Substitutions in a minibinder against a Planctomycetia mobile element protein

The binder covers a surface of the mobile element protein from Planctomycetia formed by helices and adjoining loops, where charged side chains lie among aromatic ones. All structures and effects on binding described here are computed, and none is measured.

Target sequence: MTAAAFYKLVLALWGEEWRPELRKLLEAHGHSYSRQSVWNWKAGKSPVPDPVAFILEAERKRRKEVSQSPDSTHQPRKEAP

Starting binder, 93 residues: SEYDEVERLAYKYDIDIEFKVKENYAKVTVYFSEGEPLRIKLSKENKGVVDKIAKEILEFLKKLLKEKKKGKKELKKFLKKLFKKYKKKYGIQ

Co-folded model of the target and the binder:
Amino acid sequence: MTAAAFYKLVLALWGEEWRPELRKLLEAHGHSYSRQSVWNWKAGKSPVPDPVAFILEAERKRRKEVSQSPDSTHQPRKEAP
Amino acid sequence: SEYDEVERLAYKYDIDIEFKVKENYAKVTVYFSEGEPLRIKLSKENKGVVDKIAKEILEFLKKLLKEKKKGKKELKKFLKKLFKKYKKKYGIQ
Repeated sequence: MTAAAFYKLVLALWGEEWRPELRKLLEAHGHSYSRQSVWNWKAGKSPVPDPVAFILEAERKRRKEVSQSPDSTHQPRKEAP
Repeated sequence: SEYDEVERLAYKYDIDIEFKVKENYAKVTVYFSEGEPLRIKLSKENKGVVDKIAKEILEFLKKLLKEKKKGKKELKKFLKKLFKKYKKKYGIQ
């Protein structure tokens, strides 16, 4: 996963406040990364770790499947406030 | 804490501000969405300055949130000027 793809994805998932949301998601999967590491991924100074990329893509797929549910009246995908 | 509130409010602008207060130093790091981070490391004798920096950032963030829907460029300018000010005042590179 490239730095540009990483940033585009986290913005698409959470908007401007993506940093604390990414931290929560990774911690829920047993990963704790420094703020410097996250900045290094975004800046392209270090590759996005494979576990991080897989977790992010899984979250994208999960949200897509929820929005495409036959009964989606109770969980529409909305714009962030 | 003022540190937590600064961090939380800065996230609204896609800016990550980290406060580290240790026994022998304190450090403030600002990670922008674009460009190089800002860093200031304060010696043991000047650790209390981190609280002054946090208070100034918090006051500015509160002002931005009241007055504007979008203030990311203004926040970046403010942080750069603030760090230059404190680096000069305390002789930090």

All substitutions are in the binder, and target residues are labelled as such. Each variant is made from, and compared with, the best design up to that point, called the parent sequence.

1. P to F at position 37 is combined with K to I at position 72. P37, in a loop, rests against target W39, while K72 in helix 3 has no lasting contact. The variant ranks far worse. F37 still meets W39, and binder D14 gains a salt bridge to target K42, but polar links to target E17, W18 and R35 are lost. Either substitution might shift the binder.

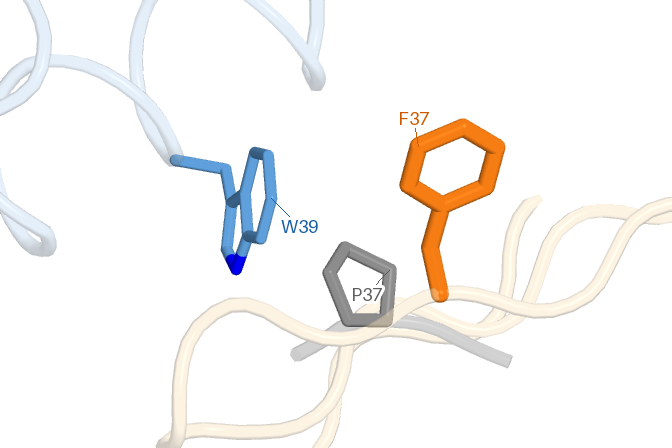
P to F at position 37 beside target W39, with the old side chain gray, the new one orange and target residues blue. Each close-up shows one of several predicted models, with close polar atoms joined by dashes; some don't hold up in repeat predictions, and the text doesn't count them.

2. Y to R at position 11 replaces a helix 1 residue lying against target R19 and P20. The substitution is predicted to be beneficial and enters the parent sequence. R11 keeps the P20 contact and forms a salt bridge with target E17, while binder K12 switches from E17 to target E16. Giving each acid its own positive partner probably explains the gain.

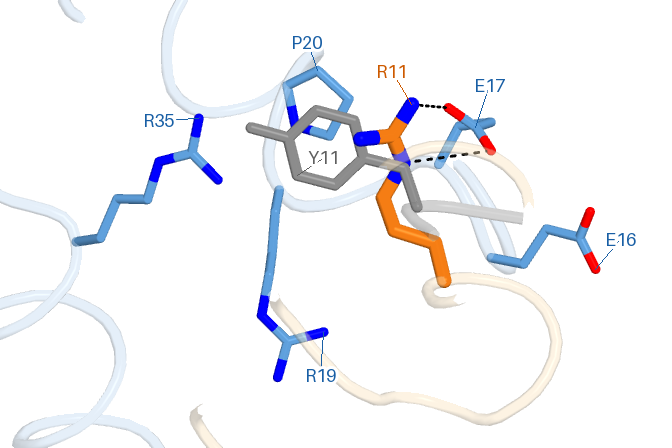
Y to R at position 11, with target E16, E17, R19, P20 and R35.

3. E to Y at position 7 accompanies K to R at position 12. These helix 1 residues form salt bridges with target R35 and E16, respectively. The predicted effect is strongly negative, and the binder cannot be placed reliably. Arginine preserves the charge at 12, so losing the acid at 7 is the likelier cause, though it is not isolated.

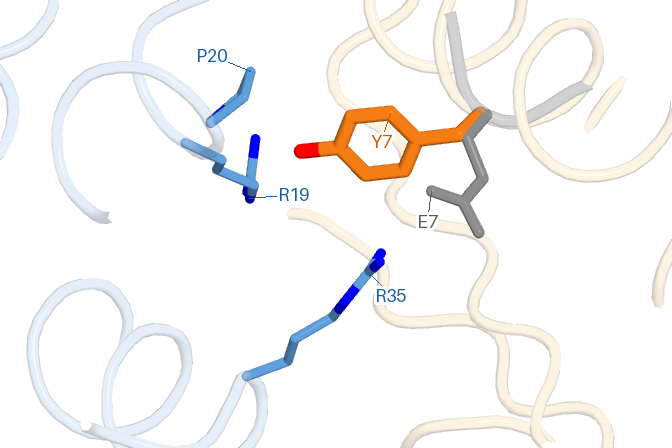
E to Y at position 7, overlaid on the parent pose, with target R19, P20 and R35.

4. K to I at position 80 alters a helix 3 residue with no persistent target contact. The variant ranks much worse, and its binding mode is uncertain. The contacts do not explain this.

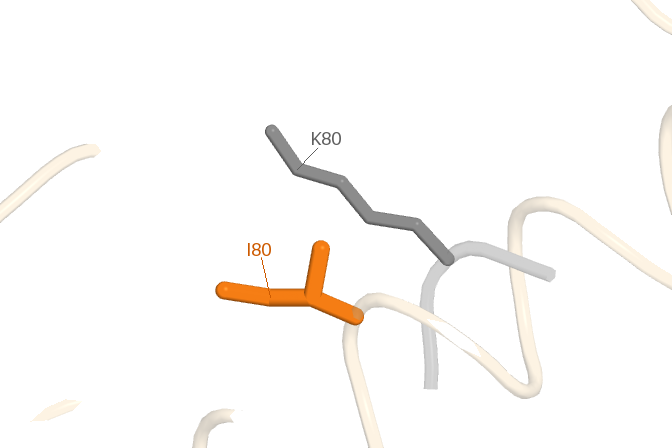
K to I at position 80, with no target residue close enough to draw.

5. F to L at position 32 changes a loop residue whose backbone hydrogen-bonds to target W39. The modelled interface deteriorates sharply. That bond disappears, as does the one from the backbone of binder S33 to target K42. The aromatic ring may hold the loop in the shape these bonds require.

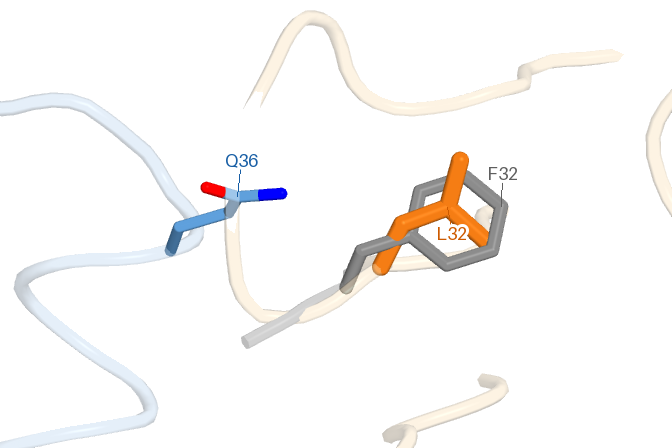
F to L at position 32, with the parent overlaid on the new pose, near target Q36.

6. D to L at position 14 replaces a loop residue that hydrogen-bonds to target Y7 and forms a salt bridge with target R19. This is predicted to be highly deleterious, leaving no dependable pose. Leucine can make neither interaction, which suggests that this polar site needs the carboxylate.

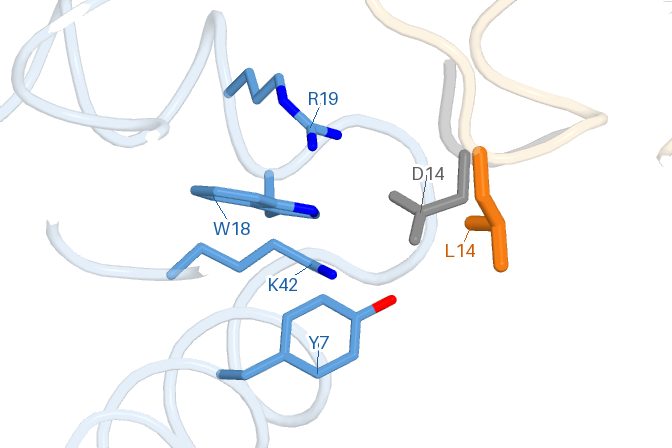
D to L at position 14, overlaid on the parent pose, with target Y7, W18, R19 and K42.

7. E to Y at position 7 is paired with F to L at position 32. The original residues supply a salt bridge to target R35 and a backbone bond to target W39. The pair ranks far worse, with an unresolved binding mode. L32 is already unfavorable alone, so little is learned about position 7.

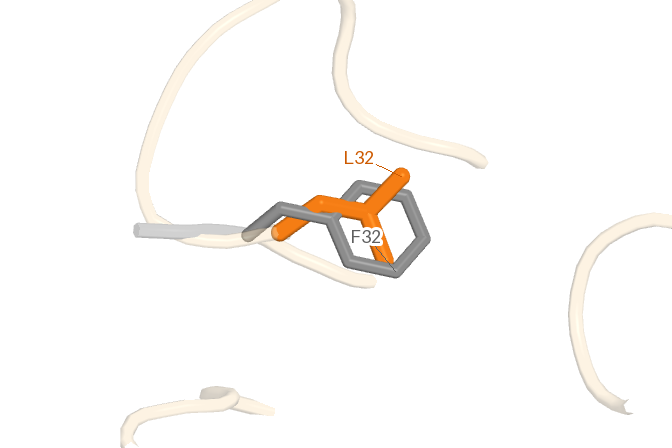
F to L at position 32, overlaid on the parent pose, with no target residue in range.

8. D to E at position 16 lengthens a strand 1 acid that lies against target R19 and pairs with target R35. The predicted effect is negative. Binder E16 keeps both contacts, but R35 loses its salt bridge to binder E7 and its hydrogen bond to the backbone of binder I17. The extra methylene probably displaces the arginine from these partners.

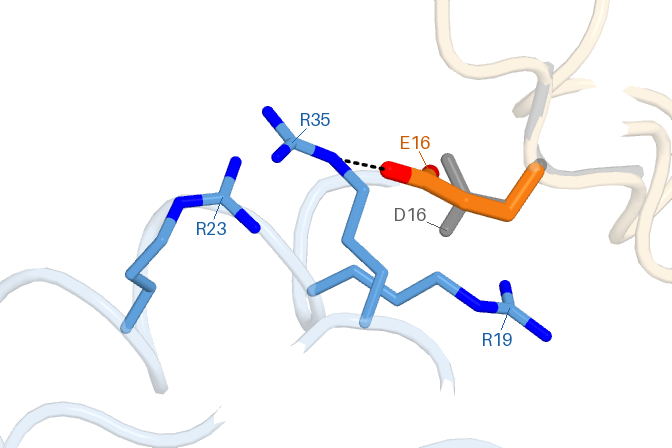
D to E at position 16, with target R19, R23 and R35.

9. E to R at position 7 is made with R to Y at position 8, both in helix 1. E7 pairs with target R35, whereas R8 only grazes target E17. The variant ranks much worse and has no trustworthy placement. Repulsion between the new arginine and R35 is plausible, although the tyrosine may contribute.

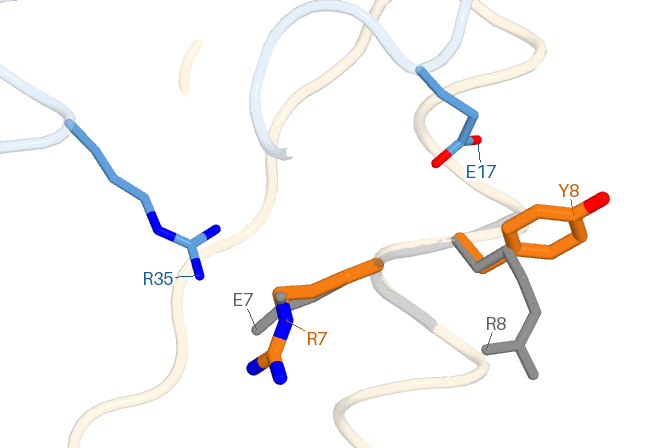
E to R at position 7 and R to Y at position 8, overlaid on the parent pose, with target E17 and R35.

10. D to T at position 14 comes with Y to I at position 31. D14 engages target Y7 and R19, and Y31 in strand 2 lies across target R35, Q36 and W39. Together they are predicted to be strongly deleterious, and the pose is uncertain. Losing either the charge or the broad aromatic face could be responsible.

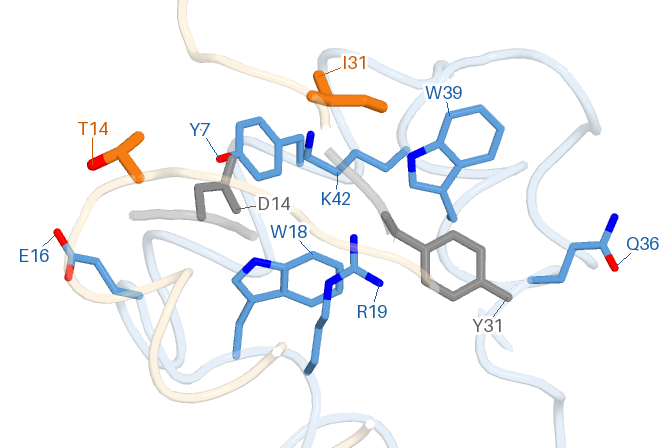
D to T at position 14 and Y to I at position 31, with target Y7, E16, W18, R19, Q36, W39 and K42.

11. E to N at position 7 and D to N at position 14 replace the acids paired with target R35 and R19, respectively. The predicted effect is severely negative, with no reliable complex. Asparagine can hydrogen-bond but is neutral, suggesting that charge matters at one or both sites.

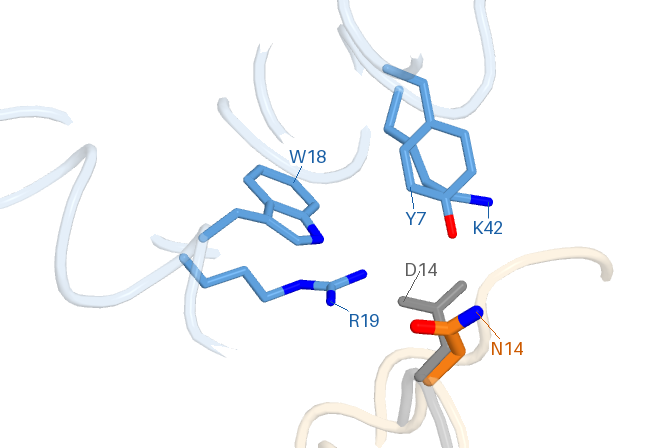
D to N at position 14, overlaid on the parent pose, with target Y7, W18, R19 and K42.

12. R to H at position 8 is combined with R to T at position 39. R8 brushes target E17, and R39 in strand 3 hydrogen-bonds to target Q36. The variant ranks far worse, leaving the binder's position in doubt. Threonine may be too short to reach Q36, but the two effects cannot be separated.

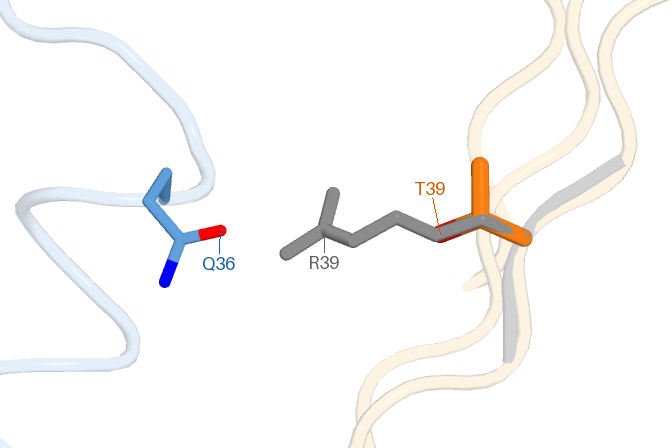
R to T at position 39, overlaid on the parent pose, with target Q36.

13. G to D at position 35 accompanies K to E at position 76. G35, in a loop, makes marginal contact with target W39, and K76 in helix 3 has no stable contact. The variant ranks better and becomes the parent sequence. The contacts are essentially unchanged and offer no explanation. A more negative binder might suit this largely basic site, but neither substitution can be credited alone.

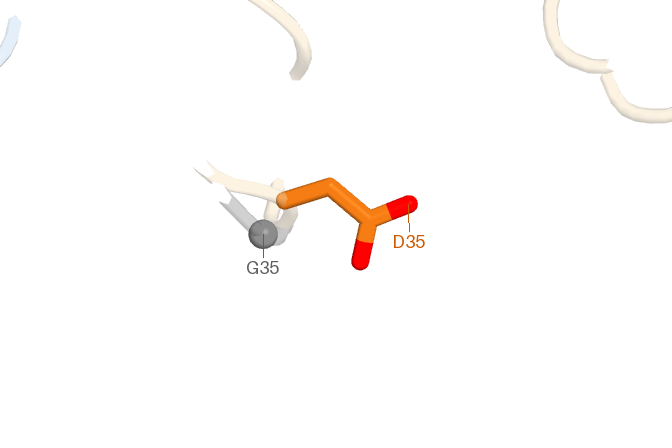
G to D at position 35, with no target residue close enough to draw.

14. L to V at position 65 shortens a helix 2 residue that does not consistently touch the target. The substitution is predicted to be neutral and is not retained. Valine likewise makes no lasting contact, and the smaller hydrophobic side chain appears tolerated.

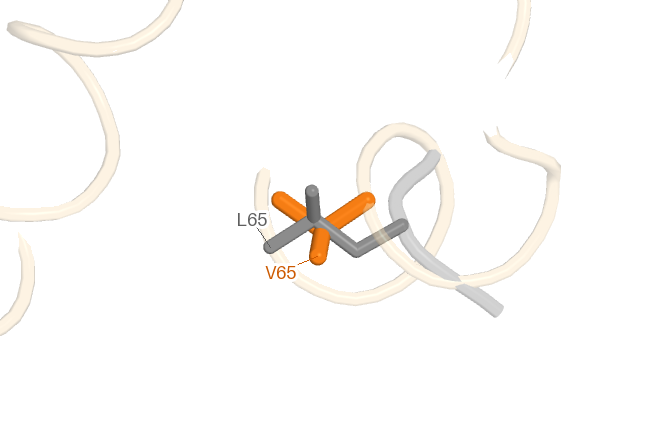
L to V at position 65, with no target residue in range.

15. R to H at position 11 is made with E to K at position 59. R11 pairs with target E17 and touches target P20, while E59 in helix 2 has no regular contact. The modelled interface improves, and both are carried forward. H11 hydrogen-bonds to E17 and rests against target E17, R19 and P20. Its ring may combine the packing of tyrosine with a polar bond, although K59 could contribute without touching the target.

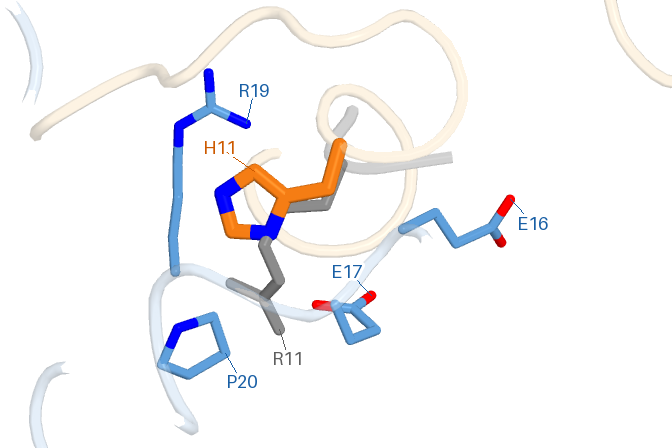
R to H at position 11, with target E16, E17, R19 and P20.

16. D to E at position 16 is joined by E to Y at position 18. Both strand 1 acids form salt bridges with target R35, and D16 also touches target R19. The modelled interface deteriorates greatly. Binder E16 keeps its bridge but leaves R19, and Y18 merely lies against R35. Binder H11 loses its hydrogen bond, and K12 moves from target E16 to E17. Removing one acid probably compounds the cost of lengthening the other.

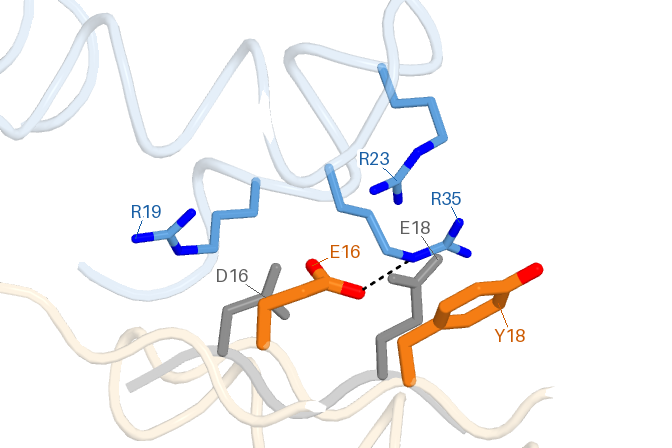
D to E at position 16 and E to Y at position 18, with target R19, R23 and R35.

17. H to R at position 11 is paired with D to P at position 35. H11 contacts target E17, R19 and P20, while D35 skims target W39. This variant ranks worse. R11 regains the E17 salt bridge but packs only against P20. The P35 backbone bonds to target K45 and binder D14 to target W18, yet binder S33 loses both bonds to target K42, which binder K72 now approaches with like charge. Reduced packing or a reshaped loop could account for the decline.

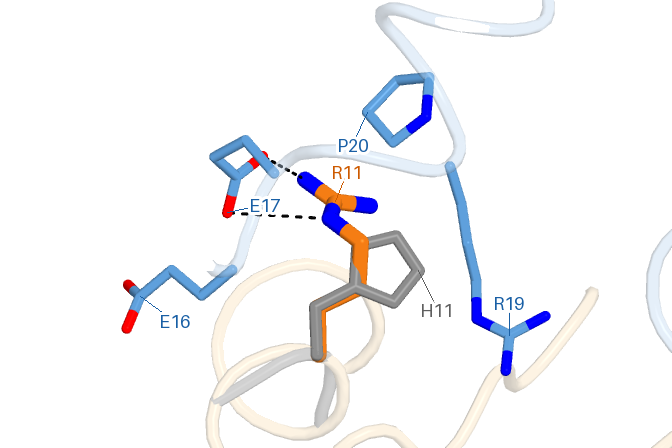
H to R at position 11, with target E16, E17, R19 and P20.

18. D to K at position 14 comes with R to F at position 39. In this parent, D14 contacts target Y7 and bridges to both target R19 and K42, while R39 bonds to target Q36. The pair is predicted to be highly deleterious, and no credible pose emerges. Lysine would face two positive charges and phenylalanine cannot replace the hydrogen bond, so both may contribute.

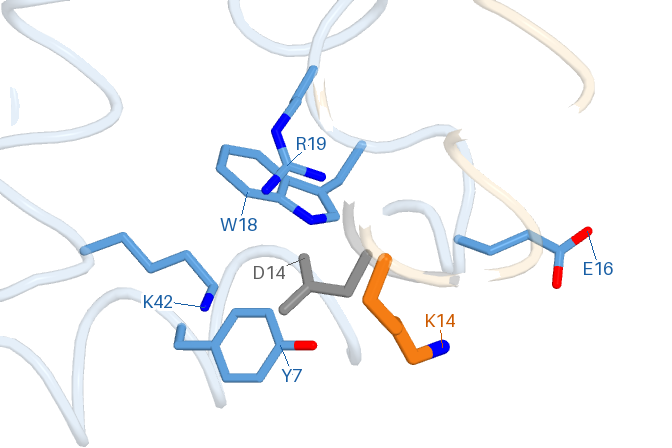
D to K at position 14, overlaid on the parent pose, with target Y7, E16, W18, R19 and K42.

19. F to I at position 32 alters the loop residue whose backbone bonds to target W39. The predicted effect is negative. That bond survives, but binder S33 loses both bonds to target K42, and binder H11 no longer packs against target E17. As with leucine, an aliphatic side chain seems to support the loop less well.

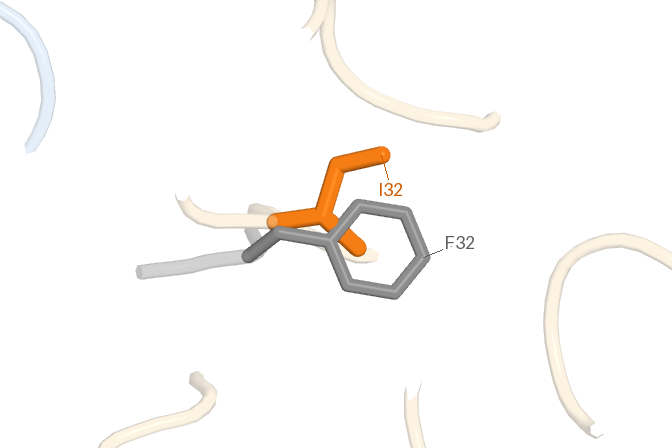
F to I at position 32, with no target residue close enough to draw.

The best design is variant 15, which ranks far better than the start and has a confidently predicted interface. It carries Y to H at position 11, G to D at position 35, E to K at position 59 and K to E at position 76.

Final sequence: SEYDEVERLAHKYDIDIEFKVKENYAKVTVYFSEDEPLRIKLSKENKGVVDKIAKEILKFLKKLLKEKKKGKKELEKFLKKLFKKYKKKYGIQ

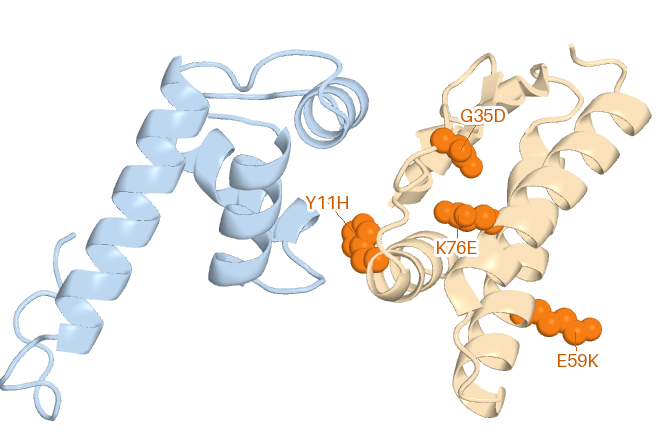
The final complex, with the target pale blue, the binder pale orange and side chains that differ from the start as orange spheres.

The predictions favor a binder that meets the target's basic residues with well-placed acids. Aspartate at 14 serves target Y7, R19 and K42, while binder E7, D16 and E18 surround target R35, with the shorter acid preferred at 16. At the target's acidic loop, the favored arrangement is histidine at 11, bonding to E17 and packing against R19 and P20, with lysine at 12 facing E16.

Around target Q36 and W39, the preferred model keeps aromatic Y31, compact P37 and hydrogen-bonding R39 on the binder, though none is varied alone. Phenylalanine at 32 appears to position S33 for target K42, and binder E36 pairs with target K45. The predictions argue against neutralizing or reversing the interface acids, lengthening D16, making position 32 aliphatic, or placing isoleucine at 80 despite that position's lack of lasting target contact.